The binder covers a surface of helices and adjoining loops on a contact-dependent growth inhibition system immunity protein from an unclassified Jatrophihabitans. This surface mixes charged side chains with aromatic and aliphatic ones, and the binder facing it is an antibody Fv.

Target sequence, possibly one domain of the protein: MKDFKALENLLAGYLHEDWRDEYESAWSAIRDFALSEPTHAPALGAEVHDLLERFSDEDDAVVAQFLTSDLGLGYAAEADGWGSYREWLLAVADQVDELLRGQPPEPPDRPRSGSAQV

Starting design: VH: EVQLVQSGPEVKKPGASIKVSCRASGYTSKRDRITWVRQAPGQGLEWMGWINLQSGNTNSAQKFQGRVTMTTDTSTSTAYMEVRSLRSDDTAVYYCARDRRGMKDPKGLEYWGQGTLVTVSS VL: DIVMTQSPLSLPVTLGQPASISCRSSRGLVDWAGITGLNWFQQRPGQSPRRLIHNASKRASGVPDRFSGSGSRTDFTLKISRVEAEDVGVYYCMQDFGPTHTFGQGTKVEIK

Predicted starting complex, target first:
Amino acid sequence: MKDFKALENLLAGYLHEDWRDEYESAWSAIRDFALSEPTHAPALGAEVHDLLERFSDEDDAVVAQFLTSDLGLGYAAEADGWGSYREWLLAVADQVDELLRGQPPEPPDRPRSGSAQV
Amino acid sequence: EVQLVQSGPEVKKPGASIKVSCRASGYTSKRDRITWVRQAPGQGLEWMGWINLQSGNTNSAQKFQGRVTMTTDTSTSTAYMEVRSLRSDDTAVYYCARDRRGMKDPKGLEYWGQGTLVTVSS
Amino acid sequence: DIVMTQSPLSLPVTLGQPASISCRSSRGLVDWAGITGLNWFQQRPGQSPRRLIHNASKRASGVPDRFSGSGSRTDFTLKISRVEAEDVGVYYCMQDFGPTHTFGQGTKVEIK
Repeated sequence: MKDFKALENLLAGYLHEDWRDEYESAWSAIRDFALSEPTHAPALGAEVHDLLERFSDEDDAVVAQFLTSDLGLGYAAEADGWGSYREWLLAVADQVDELLRGQPPEPPDRPRSGSAQV
Repeated sequence: EVQLVQSGPEVKKPGASIKVSCRASGYTSKRDRITWVRQAPGQGLEWMGWINLQSGNTNSAQKFQGRVTMTTDTSTSTAYMEVRSLRSDDTAVYYCARDRRGMKDPKGLEYWGQGTLVTVSS
Repeated sequence: DIVMTQSPLSLPVTLGQPASISCRSSRGLVDWAGITGLNWFQQRPGQSPRRLIHNASKRASGVPDRFSGSGSRTDFTLKISRVEAEDVGVYYCMQDFGPTHTFGQGTKVEIK
């Protein structure tokens, strides 16, 4: 909990249980976090990597449970076709880092319903 | 109805500080921000920064970092903007504007205060 | 910082005729959700600014339909289809794409 303050800010603050009331997509919520949280957004990438190292020996279901139960995530990554919560977290970290570096973002590559994607 | 009422005009000497207030009515959202914009006489609009009214998070133009402090008082729904070490080229009308974030209905900067003239002269 | 460049800086117009103002950004303004972070403001003499356009082309509430915005990723245009006397003032584009915002220099519209 105390080691993942930026990630908790994103998950519980933006991707909470009712996130669909504010945002058209999870990526819209993540973008709003990146632009609205000048303290937390720069720390997100390091926190994602620390979390994945801490859970390196665990099944993805344990990671998913930690994200939902301890960090307040209301978004279901598997419903958007992600192969794992680890994969999703790394994609989130990459996109936030790219936005903060001032690159014009391409739309993030989002898995759709199990089609021929990576 | 949304209203933004700013503090009155001020005259300051170089080296002094100025603190401009902006009282907002009707704000209730955690996404709401007050944006500060200034305009020197006969010049264009210059974005200074924003402050989130509930969290106190700020972001500001690089030019103003280190000299400008933005704060809020949530009990009075008032935002404050302070410029330190005033110079004559800080003479301007200072505006606040109300910004509501969220991707489904972004209504940023539709409501502006009346402006506060700050004159810096020796 | 994202630089916003307007042209022309001064635009004398004839009542009832169209007017067109250009704004160019130093980088693309389209975000992850397909929203274009480009806005247009009007400032009449002696008044606070008023937003006319957001999302490059969407009119704000109460803005007459003689105002229209268009553009691509970096090149944007505000058009007034038939200029009225009340349209005198300075027009600004502004980007809110990034965490910091920038205005263009302004375009002063005057009746000839």

Antibody residues are marked HC for heavy chain or LC for light chain and numbered sequentially along each; unmarked residues belong to the target. Every structure here is a computational prediction, and every outcome is calculated from its interface, not measured. Each trial modifies the running best, initially the starting design.

What follows from LC Arg27→Lys in CDR-L1 together with LC Phe97→Lys in CDR-L3?

Prediction: A much weaker binder is expected. The arginine had hydrogen-bonded to the Gly102 backbone and touched Pro104, while the phenylalanine lay against Pro105 and bonded to Arg31 through its backbone. The variant cannot be placed reliably on the target, so its contacts offer no explanation. The starting design stays.

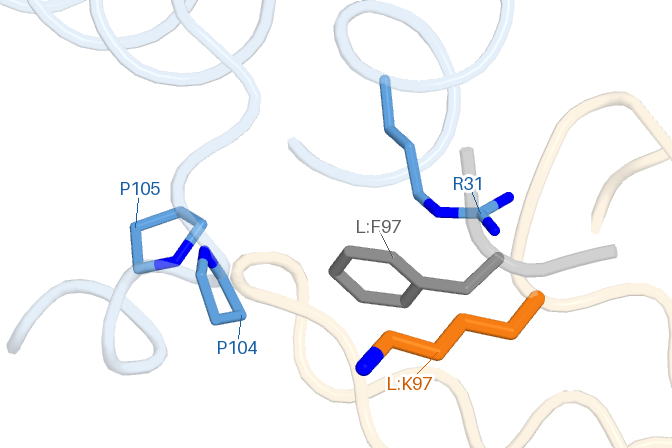
LC Phe97→Lys near Arg31, Pro104 and Pro105, with the old side chain gray, the new one orange and target residues blue. Throughout, dashed lines are the polar contacts of just the one model drawn; only those that persist from model to model count as bonds in the text.

How does the design fare with HC Thr58→Gln in CDR-H2 and LC Phe97→Ser?

Prediction: It is expected to be a much stronger binder, and both substitutions carry forward. Serine gives up the bond to Arg31 and the packing on Pro105, while HC position 58 still only grazes Pro38. The antibody shifts, however, bringing HC Trp50 onto Pro38 and LC Ala33 onto Trp27 and Ser28. The gain may come from this new seating.

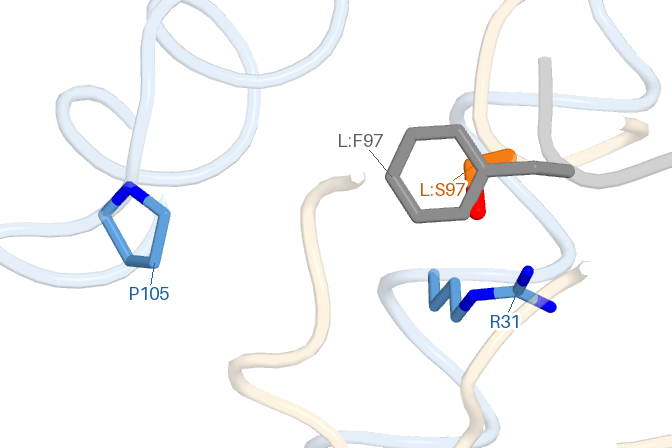
LC Phe97→Ser beside Arg31 and Pro105.

What about LC Arg27→His with LC Gly37→Tyr, both in CDR-L1?

Prediction: This pair is expected to make a much weaker binder and is dropped. Histidine, like arginine, only brushes Gly102. Tyrosine adds packing and a hydrogen bond at Arg31, but LC Trp32 loses that residue, LC Ala33 loses Trp27 and HC Trp50 loses Pro38. A ring replacing glycine may crowd its neighbors.

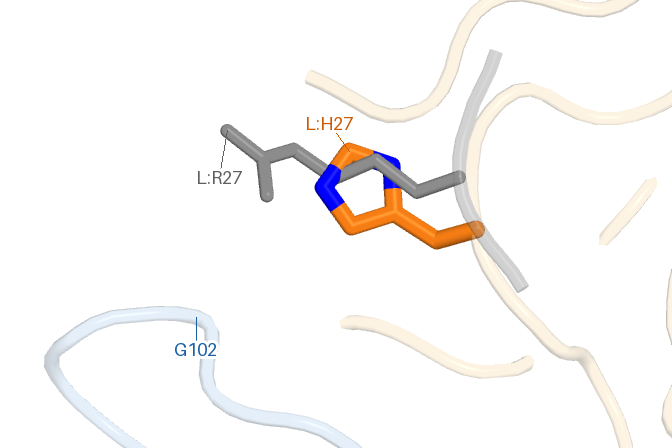
LC Arg27→His near Gly102, with the old binder overlaid on the new pose.

What happens with HC Gly102→Ser in CDR-H3 and LC Ser97→Phe?

Prediction: Expected binding is much weaker, so neither is kept. The new serine merely skims Glu22. Phenylalanine regains its backbone bond to Arg31 and rests on Pro104, but LC Trp32 trades Leu99 for Pro105, and the recently gained contacts of HC Trp50 with Pro38 and LC Ala33 with Trp27 vanish. This looks like a return toward the starting arrangement.

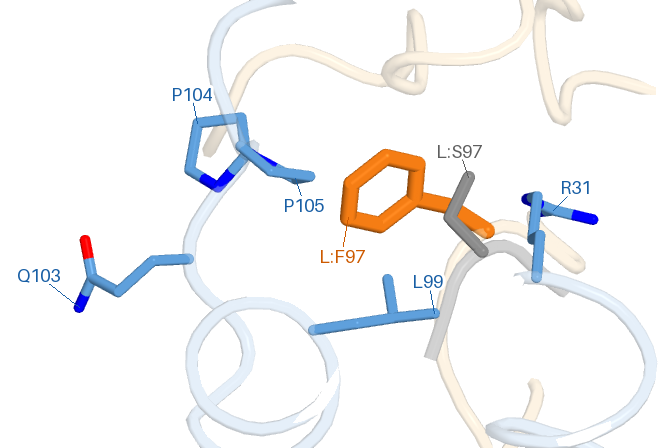
LC Ser97→Phe among Arg31, Leu99 and Pro104.

Suppose HC Gly102→Lys accompanies LC Trp32→Leu in CDR-L1. What then?

Prediction: The variant is expected to be a weaker binder and is set aside. Lysine finds no lasting partner. Tryptophan had filled a patch formed by Trp27, Ile30, Arg31, Gln95 and Leu99; leucine reaches Pro108 but keeps only Trp27 and Gln95 of these. It may be too small to span the patch.

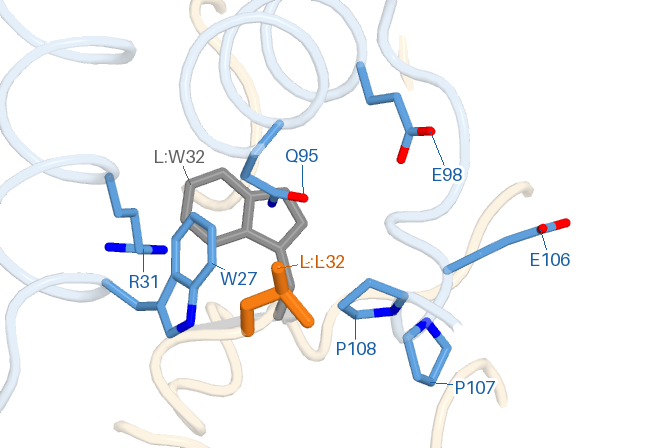
LC Trp32→Leu near Trp27, Gln95 and Pro108.

What is the effect of HC Arg33→His in CDR-H1 with LC Trp32→Phe?

Prediction: A stronger binder is expected, and it becomes the running best. Histidine settles against Ser36, which arginine had hardly reached. Phenylalanine preserves the tryptophan's packing with a smaller ring, and neighboring LC Asp31 gains a salt bridge to Arg31. Either substitution could be responsible.

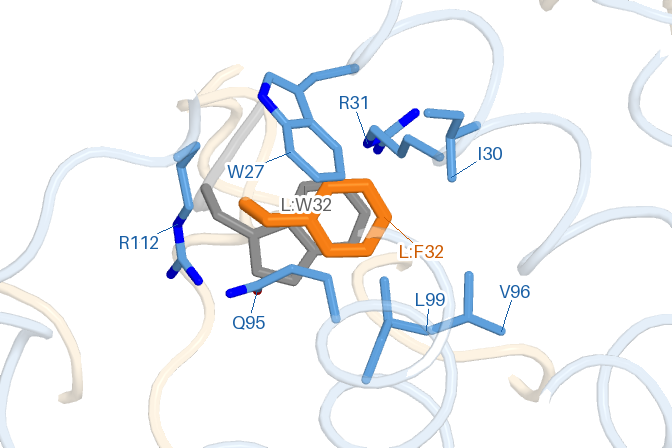
LC Trp32→Phe among Trp27, Ile30, Arg31, Gln95 and Leu99.

How do HC Asn57→Arg in CDR-H2 and LC Pro99→Glu in CDR-L3 perform?

Prediction: Together they are expected to give a weaker binder, and neither stays. Arginine keeps the asparagine's bond to the Ser36 backbone and turns a hydrogen bond with Glu37 into a salt bridge. Glutamate lies against Leu100, which proline only grazed. These contacts do not explain the decline, though losing proline's rigidity or placing a charge beside leucine might.

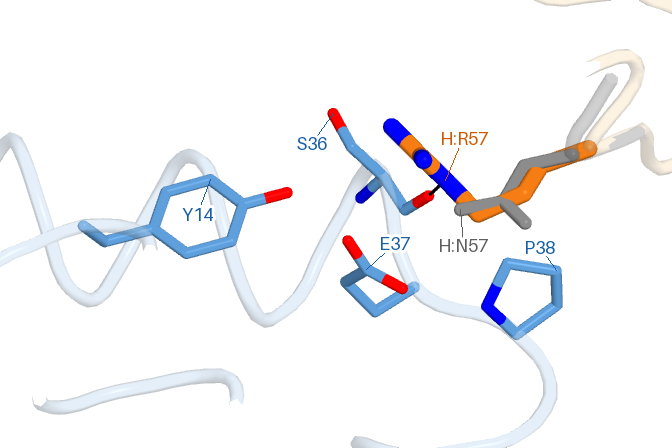
HC Asn57→Arg beside Ser36 and Glu37.

Where do LC Phe32→Tyr and LC Ile35→Glu, both in CDR-L1, lead?

Prediction: They lead to what is expected to be a much weaker binder, which is discarded. Glutamate retains the isoleucine's packing on Arg31 and adds a salt bridge. Tyrosine, however, leaves Ile30, Arg31 and Leu99 for Pro105, Pro108 and a backbone bond to Arg112. Its hydroxyl may fit poorly in the largely nonpolar patch.

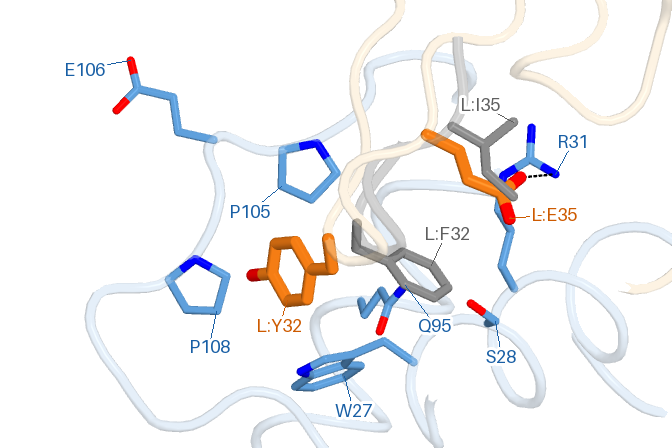
LC Phe32→Tyr and LC Ile35→Glu near Trp27, Arg31, Gln95 and Pro108.

What results from HC Gly102→Phe with LC Ala33→Gly in CDR-L1?

Prediction: Binding is expected to be weaker, leaving the running best unchanged. Phenylalanine adds packing against Arg31, Asp32 and Leu35. Removing the alanine's methyl group sacrifices close contact with Trp27 and Arg31, and HC Trp50 parts from Pro38. The added bulk apparently fails to offset the lost fit, and may itself disturb it.

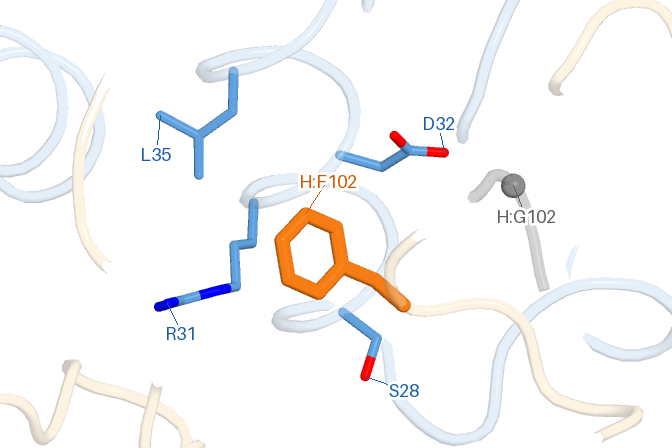
HC Gly102→Phe near Arg31, Asp32 and Leu35, with the old binder overlaid on the new pose.

And if HC Gly102→Ser is paired with LC Gly28→Asp in CDR-L1?

Prediction: The design is expected to bind about as well as before and is not adopted. Serine rests on Tyr23, while aspartate loses the glycine's faint contact with the loop from Gln103 to Pro105. Since serine is tolerated here, the earlier decline with it more plausibly came from LC Phe97.

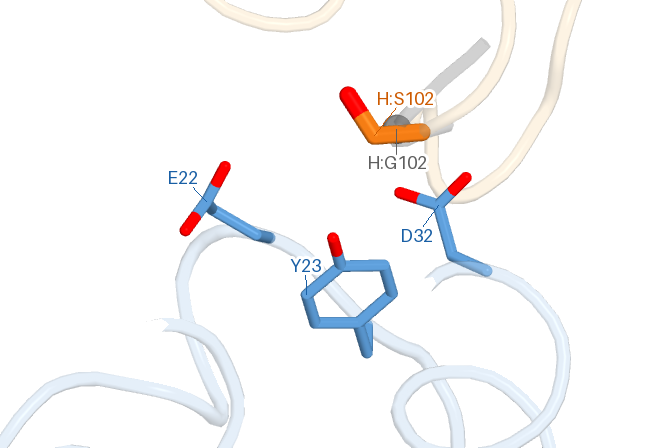
HC Gly102→Ser near Glu22, Tyr23 and Asp32.

What do HC Trp50→Arg and HC Asn57→Tyr do in CDR-H2?

Prediction: The result is expected to be a much weaker binder and goes no further. Arginine replaces the tryptophan's packing on Ser36 and Pro38 with a bond to the Leu35 backbone. Tyrosine touches Pro38 and His40 but forfeits the asparagine's bonds to Ser36 and Glu37. This helix end seems to suit the original ring and short amide better.

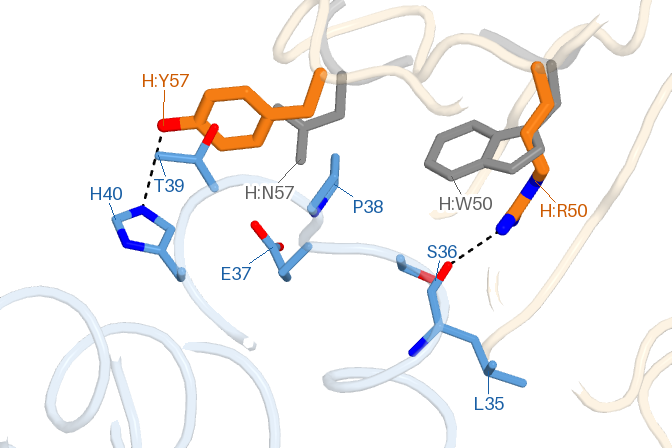
HC Trp50→Arg and HC Asn57→Tyr along Leu35, Ser36, Glu37, Pro38 and His40.

How does HC Arg31→Tyr in CDR-H1 combine with LC Arg27→Asn?

Prediction: A weaker binder is expected, so both arginines remain. HC Arg31 had a salt bridge to Glu22, hydrogen bonds to Tyr23 and the Gly13 backbone, and packing on Tyr14. Tyrosine merely leans on Glu22 and Tyr23. Asparagine exchanges packing on Gly102 and Gln103 for a bond to the Gly102 backbone. The lost heavy-chain network is the likelier cost.

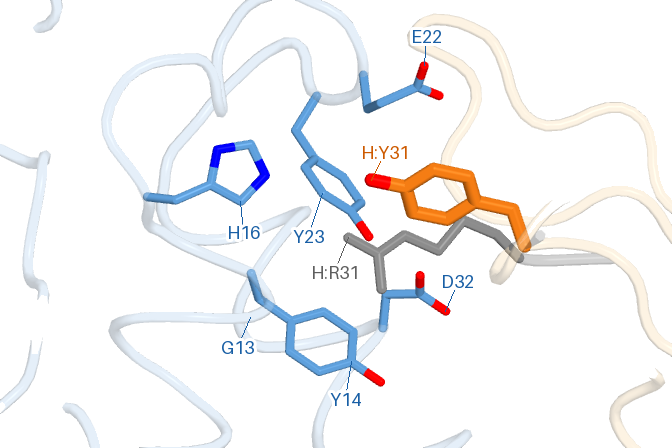
HC Arg31→Tyr among Gly13, Tyr14, Glu22 and Tyr23.

What comes of HC Arg101→Leu in CDR-H3 with LC Gly28→Phe?

Prediction: Expected binding is essentially unchanged, and the running best stands. Leucine meets Leu35 but abandons the arginine's salt bridge to Asp32 and hydrogen bond to Ser36. It also removes a positive charge near Arg31, which may compensate, as may the phenylalanine's new contact with Pro104.

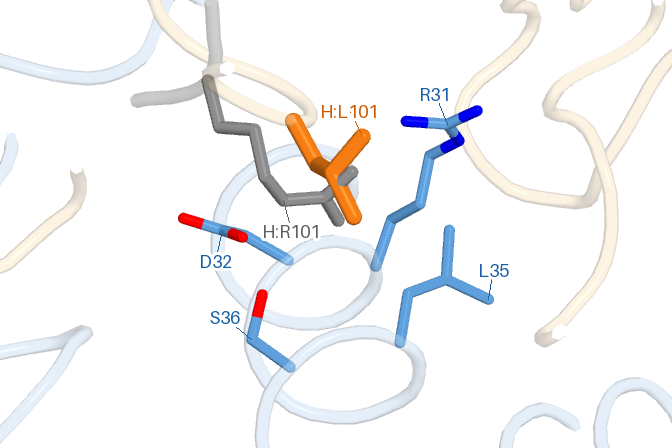
HC Arg101→Leu near Arg31, Asp32, Leu35 and Ser36.

What if CDR-H3 takes both HC Arg101→Thr and HC Lys104→Asp?

Prediction: Neither a stronger nor a weaker binder is expected, and the pair is left behind. Threonine bonds to Ser36 through its backbone, and HC Gly102 does likewise with Arg31. Aspartate loses the lysine's contacts with Tyr23 and Glu24. Neither basic side chain appears essential.

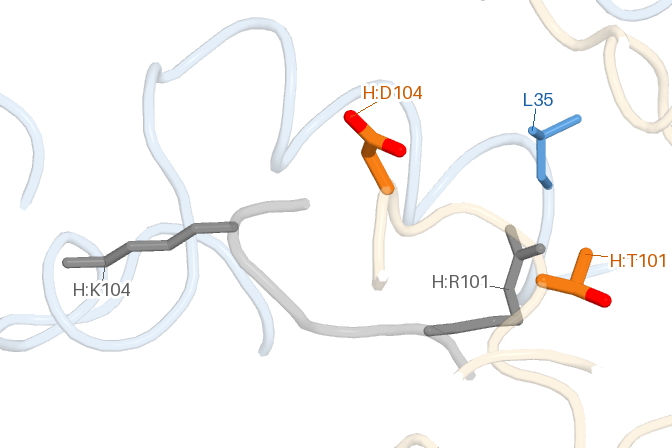
HC Arg101→Thr and HC Lys104→Asp with Leu35, the old binder overlaid on the new pose.

How does CDR-L3 respond to LC Ser97→Phe and LC Gly98→Gln?

Prediction: This design is expected to be a stronger binder, and both substitutions are kept. Phenylalanine now presses on Leu99, which serine only brushed. Where glycine skimmed Leu35, glutamine bonds to the backbones of Leu99 and Arg101 and lies against Gln103. The pose shifts, bringing HC Gln58, HC Asn59 and HC Gln65 to Arg110, Glu106 and Pro107, respectively. The value of LC Phe97 therefore seems to depend on its surroundings.

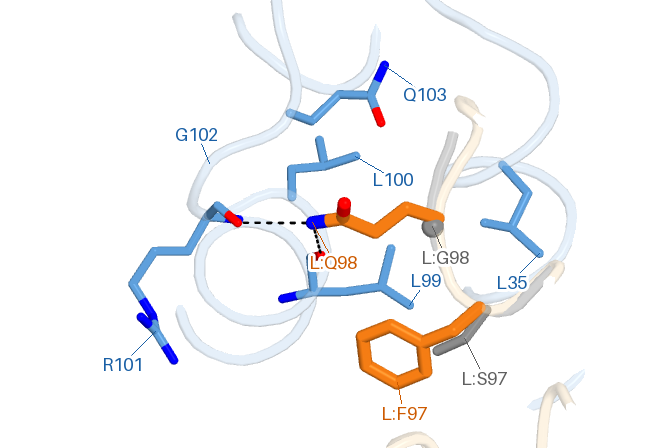
LC Ser97→Phe and LC Gly98→Gln near Leu99, Arg101 and Gln103, with the old binder overlaid on the new pose.

What changes with HC Gln58→Thr and HC Gly102→Val?

Prediction: The variant is expected to be a comparable binder and does not replace the running best. Threonine loses the glutamine's hydrogen bond and packing at Arg110. Valine gains contact with Tyr23 and Asp32, while HC Arg101 releases Asp32 and Ser36. The gains and losses may cancel.

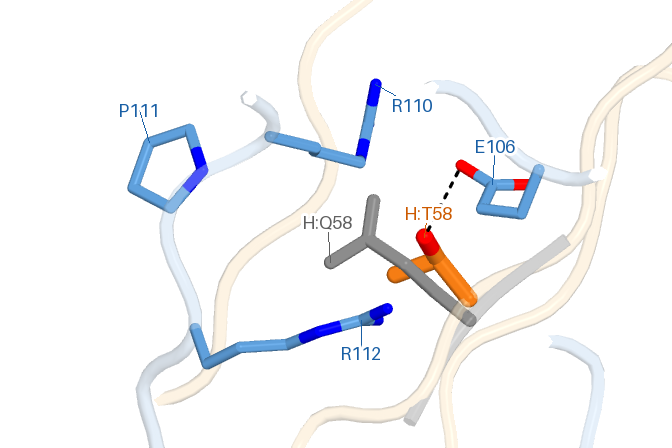
HC Gln58→Thr near Glu106 and Arg110.

What is the outcome of HC Gly56→Arg in CDR-H2 with LC Phe32→Gly?

Prediction: A much weaker binder is expected, and both are rejected. No reliable pose emerges. HC Gly56 had no persistent contact, whereas the phenylalanine nestled among Trp27, Ile30, Arg31, Gln95, Val96 and Leu99. Emptying that patch is the more obvious suspect.

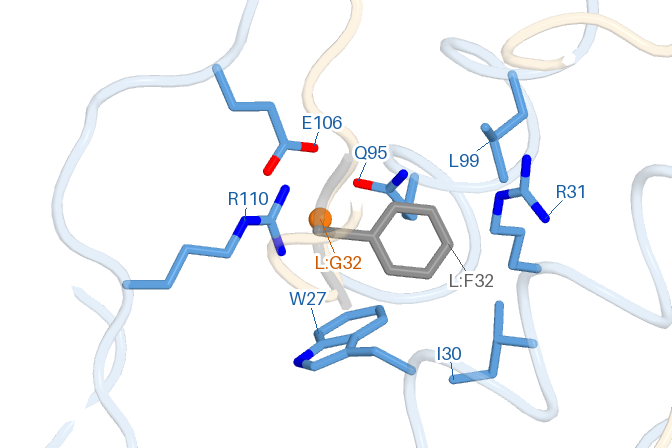
LC Phe32→Gly near Trp27, Ile30, Arg31, Gln95 and Leu99.

The overall best carries HC Arg33→His, HC Thr58→Gln, LC Trp32→Phe and LC Gly98→Gln, with LC Phe97 restored. Its interface is confidently modelled, and it is expected to be a much stronger binder than the start.

Final design: VH: EVQLVQSGPEVKKPGASIKVSCRASGYTSKRDHITWVRQAPGQGLEWMGWINLQSGNQNSAQKFQGRVTMTTDTSTSTAYMEVRSLRSDDTAVYYCARDRRGMKDPKGLEYWGQGTLVTVSS VL: DIVMTQSPLSLPVTLGQPASISCRSSRGLVDFAGITGLNWFQQRPGQSPRRLIHNASKRASGVPDRFSGSGSRTDFTLKISRVEAEDVGVYYCMQDFQPTHTFGQGTKVEIK

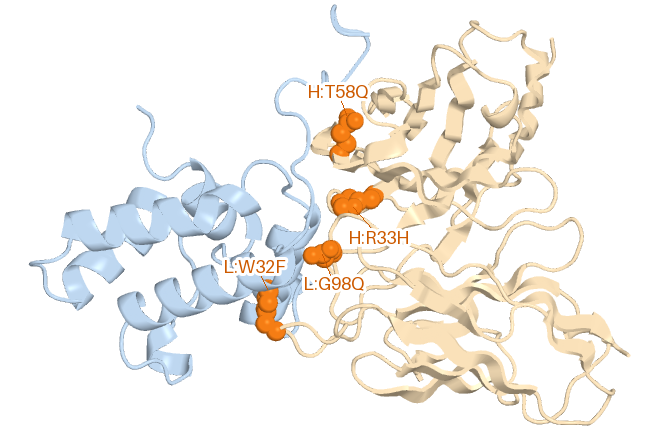
The final complex, with the target pale blue, the binder pale orange and side chains that differ from the start as orange spheres.

Because substitutions came in pairs, individual preferences remain inferences. The predictions favor a nonpolar ring at LC Phe32 for the patch between Trp27 and Leu99, with LC Ala33, LC Ile35 and LC Asp31 gathered around Arg31. They favor HC Arg31 for Glu22 and its neighbors, and HC His33, HC Trp50 and HC Asn57 for packing and hydrogen bonding from Ser36 to Pro38. LC Gln98 supplies an amide for the backbone around Leu99, with LC Phe97 alongside.

CDR-H3 looks more forgiving, although lysine and phenylalanine at HC position 102 appear only in designs predicted to be weaker. The predictions argue against leucine, glycine or tyrosine at LC position 32, and against gaining a salt bridge at the expense of established packing.